Biochemist: The target is a YCII-related domain-containing protein from Corynebacterium flavescens: MSIFAVTYDYRPNNPLIAENGAAHLEFLRGLSHAGQLISAGPFSDSQGGELLLLRLSSTNTGVSSAIALLDVDPYFRAGCLRARTFRQWDPSPSL

The starting design is a 93-residue minibinder: SSASFDFKAFLSNFSEPQRPFVDLFFRILSREFPALLSDADSDAYTYNADAVIREVRRKMEEEGLGGGADDFDDDDLFDIYNDVRNAVRAALQ

Computed backbone of the complex, before any changes:
């Protein structure tokens, strides 16, 4: 099992975020139902964007698997994102 | 699959001034995604559309294709980039 912390950087002044918000939420619910999403949510600072914490299976642990999982996100497909950063992440034990 | 992708039909959806950008985005992105998939052990990746757009503008200037890059703003190029990226990703699936 591996976990990836993914940050989305939104395209500025872009109405596509509002237009695709419901589809994005449904996409996230699908990941959650499949056990592939630990948590997700928008940053509340002035930069904006979103954090996603993905859970991958023990047989698909590389960043390419995380990328493939999020390539079908309506935000990505519609052009809402100017950048995505994927980083493998280890939670602190006993927290 | 990439073998079934009809680039000529895809290209026909774009205007003549857009087509050099479509071609450059396609060449860059077709290289980037297969290389990423072959690095299955990587623990980090950053996708940055602005960097790809800068590379395309640099290539247009380097190849002497005139002022084509200056005829389109970054939002115009982003829209082209997004269409090409989606097509390349679909072809690799």
């Amino acid at each position: 099992m591996s976990i990836f912390a993914v940050t989305y950087d939104y395209r500025p002044n872009n109405p596509l975020i509002a237009e695709n918000g419901a589809a994005h939420l449904e996409f996230l619910r699908g990941l959650s139902h499949a056990g592939q999403l630990i948590s997700a949510g928008p940053f509340s600072d002035s930069q904006g964007g979103e954090l996603l914490l993905l859970r991958l299976s023990s047989t698909n642990t590389g960043v390419s698997s995380a990328i493939a999982l999020l390539d079908v996100d309506p935000y990505f497909r519609a052009g809402c994102l100017r950048a995505r950063t994927f980083r493998q992440w280890d939670p602190s034990p006993s927290l | 699959s990439s073998a079934s992708f009809d680039f000529k039909a895809f290209l026909s959806n774009f205007s003549e001034p857009q087509r050099p950008f479509v071609d450059l985005f396609f060449r860059i992105l077709s290289r980037e995604f297969p290389a990423l998939l072959s690095d299955a052990d990587s623990d980090a990746y950053t996708y940055n559309a602005d960097a790809v757009i800068r590379e395309v503008r640099r290539k247009m200037e380097e190849e002497g294709l005139g002022g084509g890059a200056d005829d389109f703003d970054d939002d115009d190029l982003f829209d082209i980039y997004n269409d090409v990226r989606n097509a390349v990703r679909a072809a690799l699936q």

Where do they meet?

Structural biologist: A binder strand carrying Y45 and Y47 pairs with the target's strand around R84 and F86. The binder's last helix runs past the target's R11, F76, R77 and D71. All structures here are modeled, so every effect on binding is a prediction, not a measurement.

Biochemist: Take the start as the parent sequence, with all mutations on the binder. True or false: R85→K + R89→H + A90→D is predicted to bind less tightly.

Structural biologist: False; it is predicted to bind more tightly, and becomes the parent sequence. K85 keeps the arginine's hold on target F76. H89 gives up a salt bridge to target D71, instead resting against it and hydrogen bonding to target R77. D90 forms a salt bridge with R77 where alanine had no steady contact. Engaging that arginine plausibly helps, though the mutations aren't tested separately.

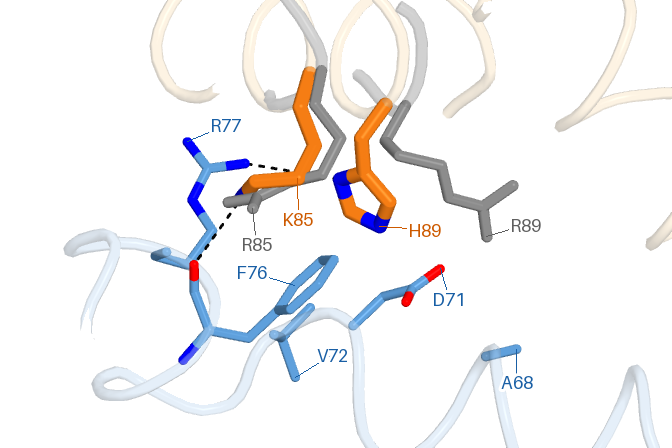
R85→K and R89→H near target D71, F76 and R77, with old side chains gray, new ones orange and target residues blue. Throughout, dashed lines are the polar contacts of just the one model drawn; the text follows the consensus of the predictions, so the two can differ.

Biochemist: After Y47→L + H89→W, is the binder predicted to attach better?

Structural biologist: No, about as before, so the parent sequence stays. L47 keeps the backbone bond to target R84 and leans on target F76. W89 lies against target I67 and D71, exchanging histidine's hydrogen bond to R77 for one to D71. The gains and losses may cancel.

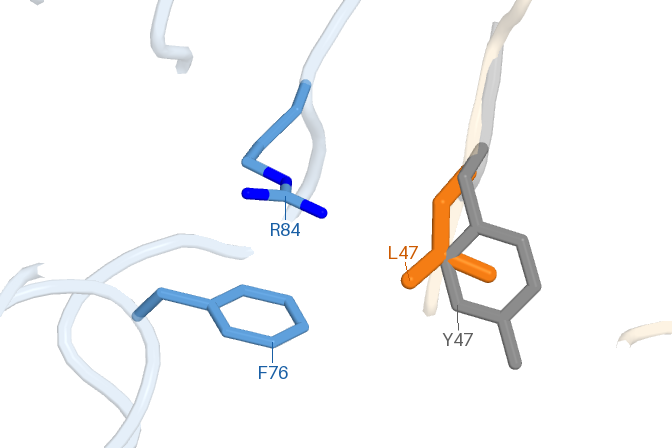
Y47→L beside target F76 and R84.

Biochemist: Would Y45→K + N82→Y + N86→F help or hurt?

Structural biologist: Hurt badly, by prediction, and no reliable complex emerges. In the parent sequence, Y45 covers target V63, I67 and F86, a nonpolar patch that probably suits lysine poorly. Both asparagines hydrogen bond to the backbone of target R77, which bulky rings would struggle to reproduce.

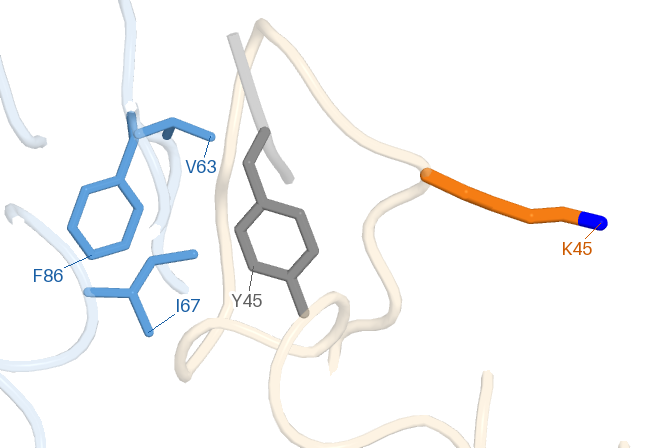
Y45→K laid onto the earlier pose, near target V63, I67 and F86.

Biochemist: Up, down or flat: what does D50→N + H89→Q do to predicted binding?

Structural biologist: Sharply down, with no dependable placement of the binder. D50 only grazes target R82, while H89 touches target D71 and bonds to R77. Losing the ring or the negative charge near an arginine could matter, but I can't tell which.

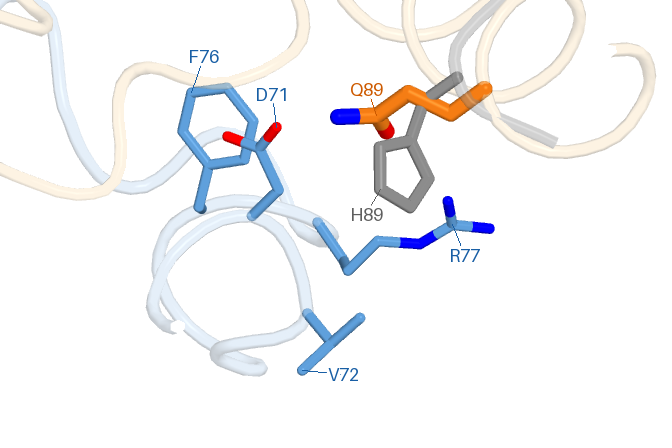
H89→Q laid onto the earlier pose, near target D71, F76 and R77.

Biochemist: If D39→R + D43→R + Y45→L were the only differences, would predicted binding remain the same?

Structural biologist: Yes, roughly, and we keep the parent sequence. Position 39 loses a faint contact with target S64. R43 still bonds to target Q88 through the backbone, which may explain why reversing its charge is tolerated. L45 retains the strand pairing and packing on target I67, but covers less than tyrosine. A new hydrogen bond from binder T46 to target T85 may compensate.

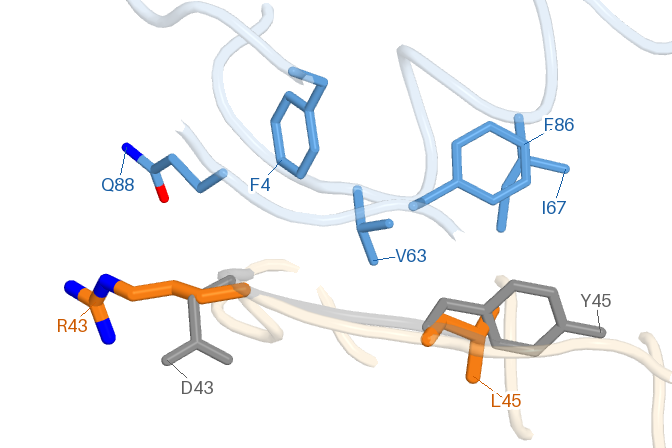
Y45→L and D43→R near target V63, I67, F86 and Q88.

Biochemist: True or false: L37→Y + D43→E + Y45→F + N86→G is predicted to bind less tightly than the parent sequence.

Structural biologist: True, far less tightly in the prediction, and its position is uncertain. The changes at 43 and 45 look conservative. Tyrosine adds bulk where L37 brushes target S64, while glycine removes the side chain that bonds to target R77 and tends to destabilize helices. Either could contribute.

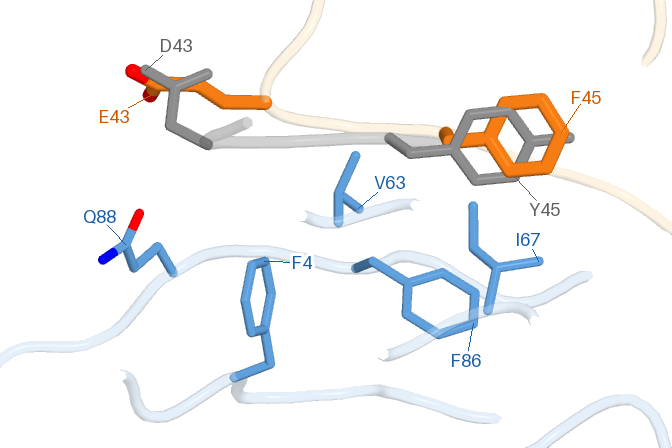
Y45→F and D43→E near target V63, I67, F86 and Q88.

Biochemist: Does D39→M + N48→F give better predicted attachment?

Structural biologist: No, the predicted attachment is much poorer. Before and after, both positions merely skim the target, 39 near S64 and 48 near R82 and A83. Elsewhere, binder D75 and F78 lose their hold on target R11. That may be the cost, but the local contacts don't explain why it happens.

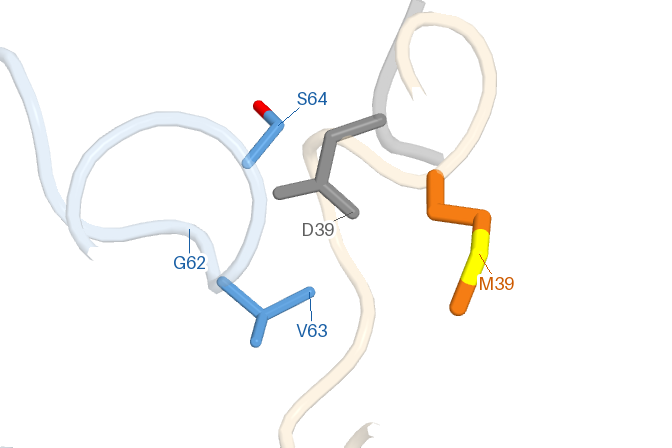
D39→M beside target G62, V63 and S64.

Biochemist: Would A49→G + D75→N + F78→W + K85→R help or hurt?

Structural biologist: It is predicted to hurt. G49 keeps the backbone bond to target R82 but loses alanine's packing. N75 hydrogen bonds to target R11 without the salt bridge, and binder D79 loses its bridge there too. W78 no longer rests on target G79, while R85 behaves like lysine. Weaker charge pairing with R11 is a plausible cause.

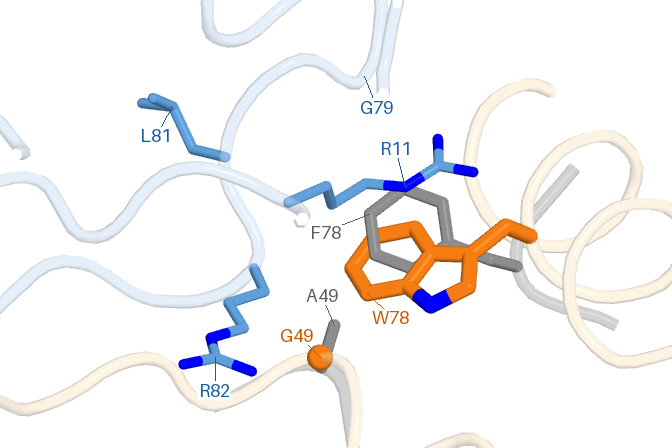
F78→W and A49→G near target R11, G79 and R82.

Biochemist: Up, down or flat for N48→Q + N86→W + H89→R?

Structural biologist: Far down in the prediction, without a trustworthy arrangement of the complex. N48 has little contact to lose, but N86 and H89 both bond to target R77. Tryptophan may crowd that spot, and arginine, although present in the starting design, restores positive charge nearby.

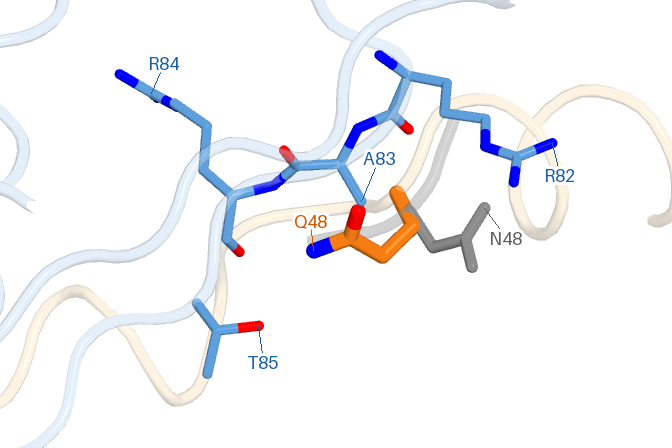
N48→Q laid onto the earlier pose, along target R82, A83, R84 and T85.

Biochemist: With only S42→P + Y47→H + D75→L changed, would binding remain the same?

Structural biologist: No, it is expected to fall steeply, and the binder has no convincing placement. S42 shares a backbone bond with target V63, which proline, lacking an amide hydrogen, could disturb. Leucine cannot replace D75's salt bridge to target R11. Histidine could in principle keep Y47's backbone pairing with target R84.

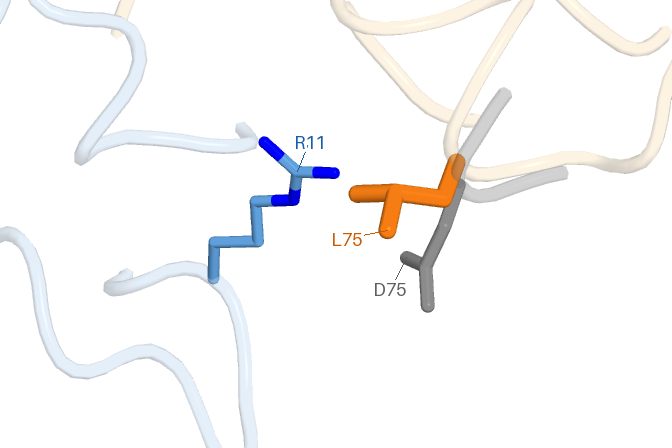
D75→L laid onto the earlier pose, beside target R11.

Biochemist: True or false: L36→V + S42→A + A44→S + K59→Q is predicted to bind less tightly.

Structural biologist: False; predicted binding is tighter, and this becomes the parent sequence. V36 has less contact with target I67 than leucine did, A42 preserves the backbone bond to target V63, and S44 stays at the fringe of the interface. Position 59 makes no steady contact either way. Binder H89 gains a hydrogen bond to target D71, but the contacts offer little other explanation.

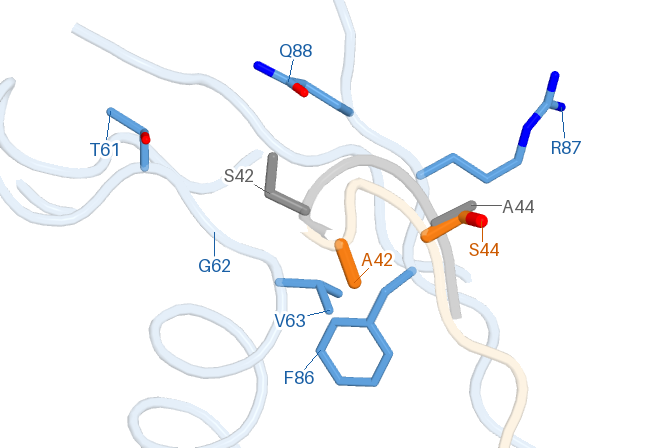
S42→A and A44→S near target V63, F86, R87 and Q88.

Biochemist: After S44→T + Y47→L + D71→S, does the binder attach better?

Structural biologist: Yes, it is predicted to, and we carry all three forward. T44 hydrogen bonds to the backbone of target F86, which serine hardly reached. L47 packs less widely than tyrosine but keeps target F76 and the R84 pairing. The binder's own position 71 has no steady target contact. Binder T46 now bonds to target T85 and N48 settles against A83, suggesting a snugger strand, consistent with threonine's preference for sheets.

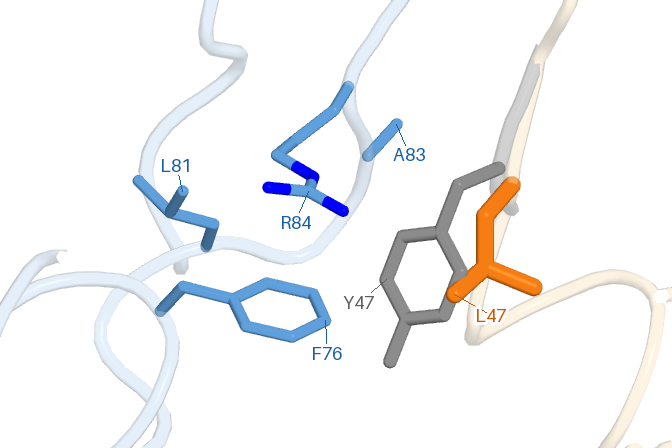
Y47→L near target F76, A83 and R84.

Biochemist: Would V36→R + N86→Y + D90→Y help or hurt?

Structural biologist: Hurt greatly, according to the prediction, leaving the binding geometry unresolved. Arginine brings charge where V36 now meets the target's nonpolar I67. The tyrosines replace N86's hydrogen bond and D90's salt bridge to target R77, probably undoing that polar anchor.

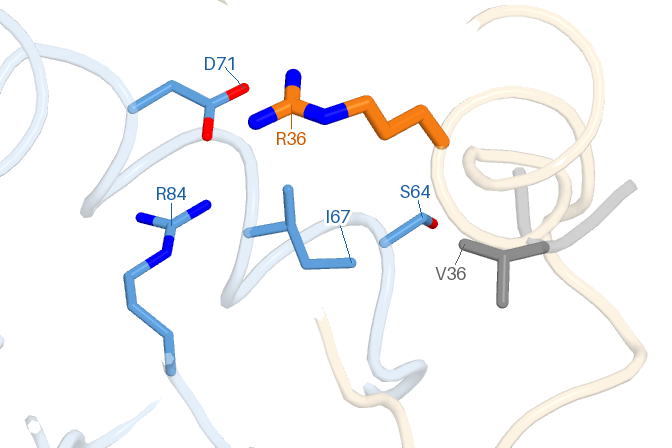
V36→R laid onto the earlier pose, near target S64, I67, D71 and R84.

Biochemist: Up, down or flat for L37→V + A49→V + N86→L?

Structural biologist: Down, as modeled. V37 hardly reaches target S64, where leucine packed, while V49 retains alanine's contacts with target R82. L86 still touches target R77 but cannot hydrogen bond to its backbone, suggesting that packing alone is a poor substitute. Binder L47 also slips off target F76.

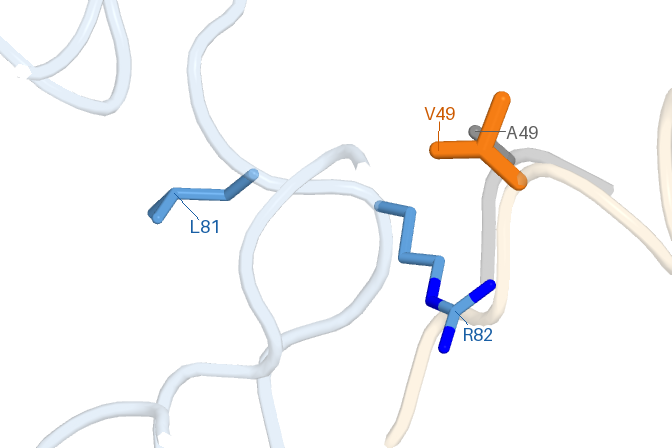
A49→V beside target L81 and R82.

Biochemist: If D43→N + N48→D + K85→L were the only differences, would binding remain the same?

Structural biologist: No, it is predicted to decrease. N43 keeps the contacts with target Q88, but D48 loses packing on target A83. L85 touches target F76 without lysine's bond to its backbone, and binder L47 loses F76 contact. Those losses apparently outweigh a new salt bridge from binder D50 to target R82.

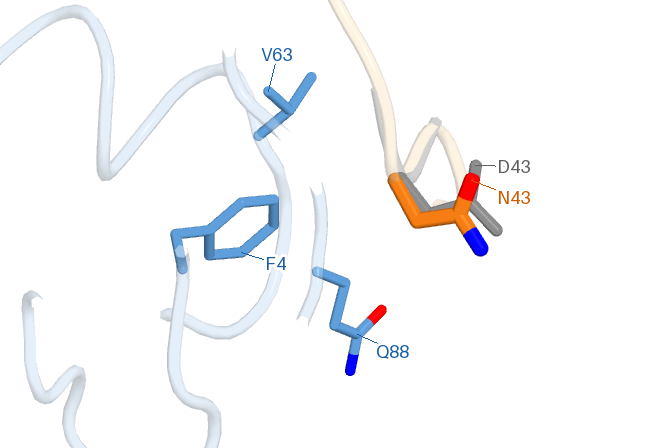
D43→N near target F4, V63 and Q88.

Biochemist: True or false: F33→L + L47→G is predicted to bind less tightly.

Structural biologist: False; it is expected to bind more tightly, and becomes the parent sequence. Position 33 gives up packing on target I67, and 47 gives up target F76 while keeping the backbone bond to R84. Binder Q93 gains a hydrogen bond to target D71. Less bulk might let the last helix settle, but the contacts don't establish that.

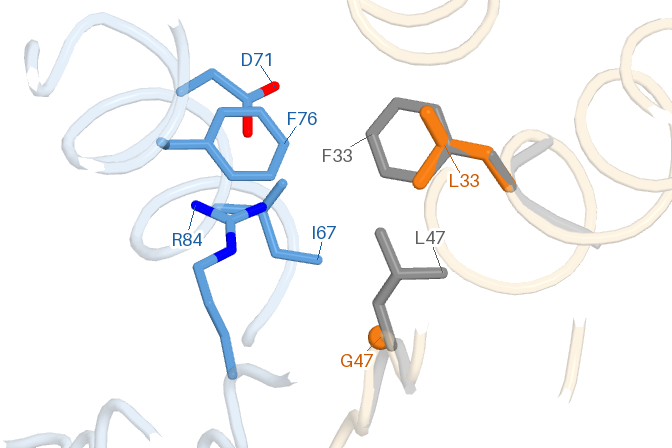
L47→G and F33→L near target I67, D71, F76 and R84.

Biochemist: Does S2→I + D43→S improve the predicted attachment?

Structural biologist: No, it is about as before, so the parent sequence stands. Position 2 has no lasting target contact in either form. S43 keeps the packing and backbone bond with target Q88, and binder T44 loses its bond to the backbone of target F86 at no evident cost.

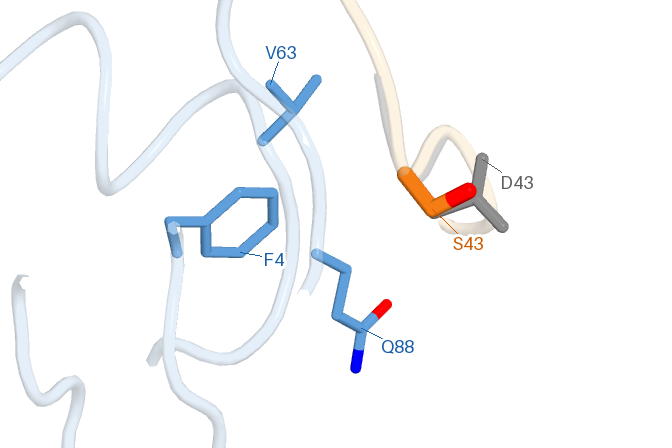
D43→S near target F4, V63 and Q88.

Biochemist: Would T44→G + A49→D + D75→Q + K85→L help or hurt?

Structural biologist: Hurt severely, by prediction, with no credible docking. The mutations remove side chains that bond to the backbones of target F86 and F76, along with the charge that pairs with target R11. Aspartate also replaces the small alanine fitted against target R82. The damage may be cumulative.

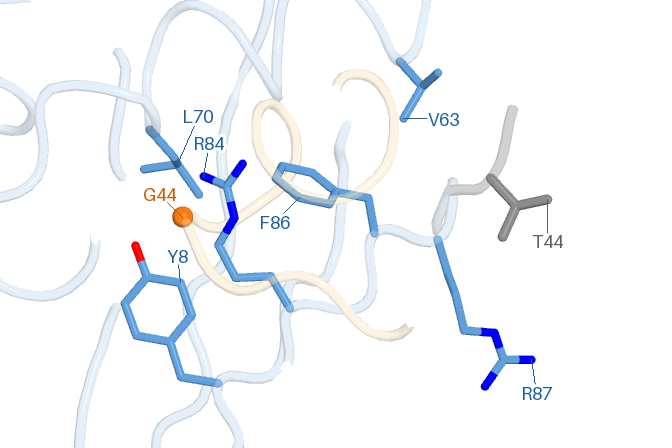
T44→G laid onto the earlier pose, near target V63, R84, F86 and R87.

Biochemist: Which design is best overall, and what does this target want?

Structural biologist: The design that gained F33→L + L47→G, whose confidently modeled interface is predicted to bind far better than the start: SSASFDFKAFLSNFSEPQRPFVDLFFRILSRELPAVLSDADADTYTGNADAVIREVRRQMEEEGLGGGADSFDDDDLFDIYNDVKNAVHDALQ

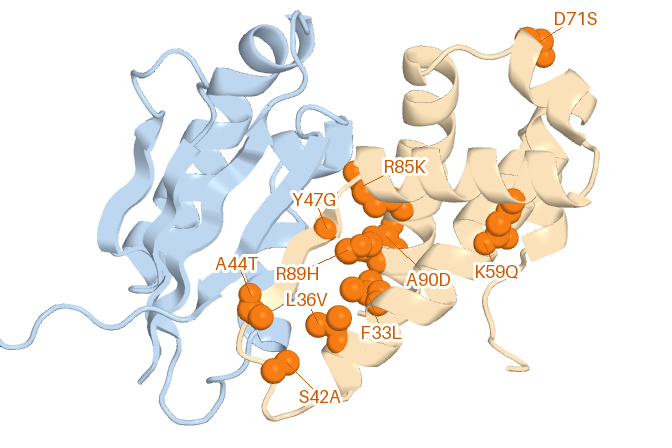
The final complex, with the target pale blue, the binder pale orange and side chains that differ from the start as orange spheres.

Structural biologist: The predictions favor a run of backbone bonds from binder positions 42, 43, 45, 47 and 49 to target V63, Q88, F86, R84 and R82. Position 45 suits a hydrophobic side chain over target V63 and I67, with tyrosine covering more than leucine. Threonines at 44 and 46 add hydrogen bonds, and alanine fits at 49. Position 43 accepts varied polar residues, and 47 needs no side chain in the final setting.

On the last helix, they favor acids at 75 and 90 facing target R11 and R77, with F78 against target R11 and G79. They also favor hydrogen-bond donors for the target backbone: N82 and N86 at R77, and K85 at F76. Binder H89 and Q93 engage target D71.

Because mutations come in groups, the cautions are inferences. The predictions argue against removing the charge at 75, using proline at 42, or putting charge at 36 or 45 against the nonpolar patch. Most consistently, they argue against trading away the polar bond at 86, since every design that replaces N86 is predicted to bind less well.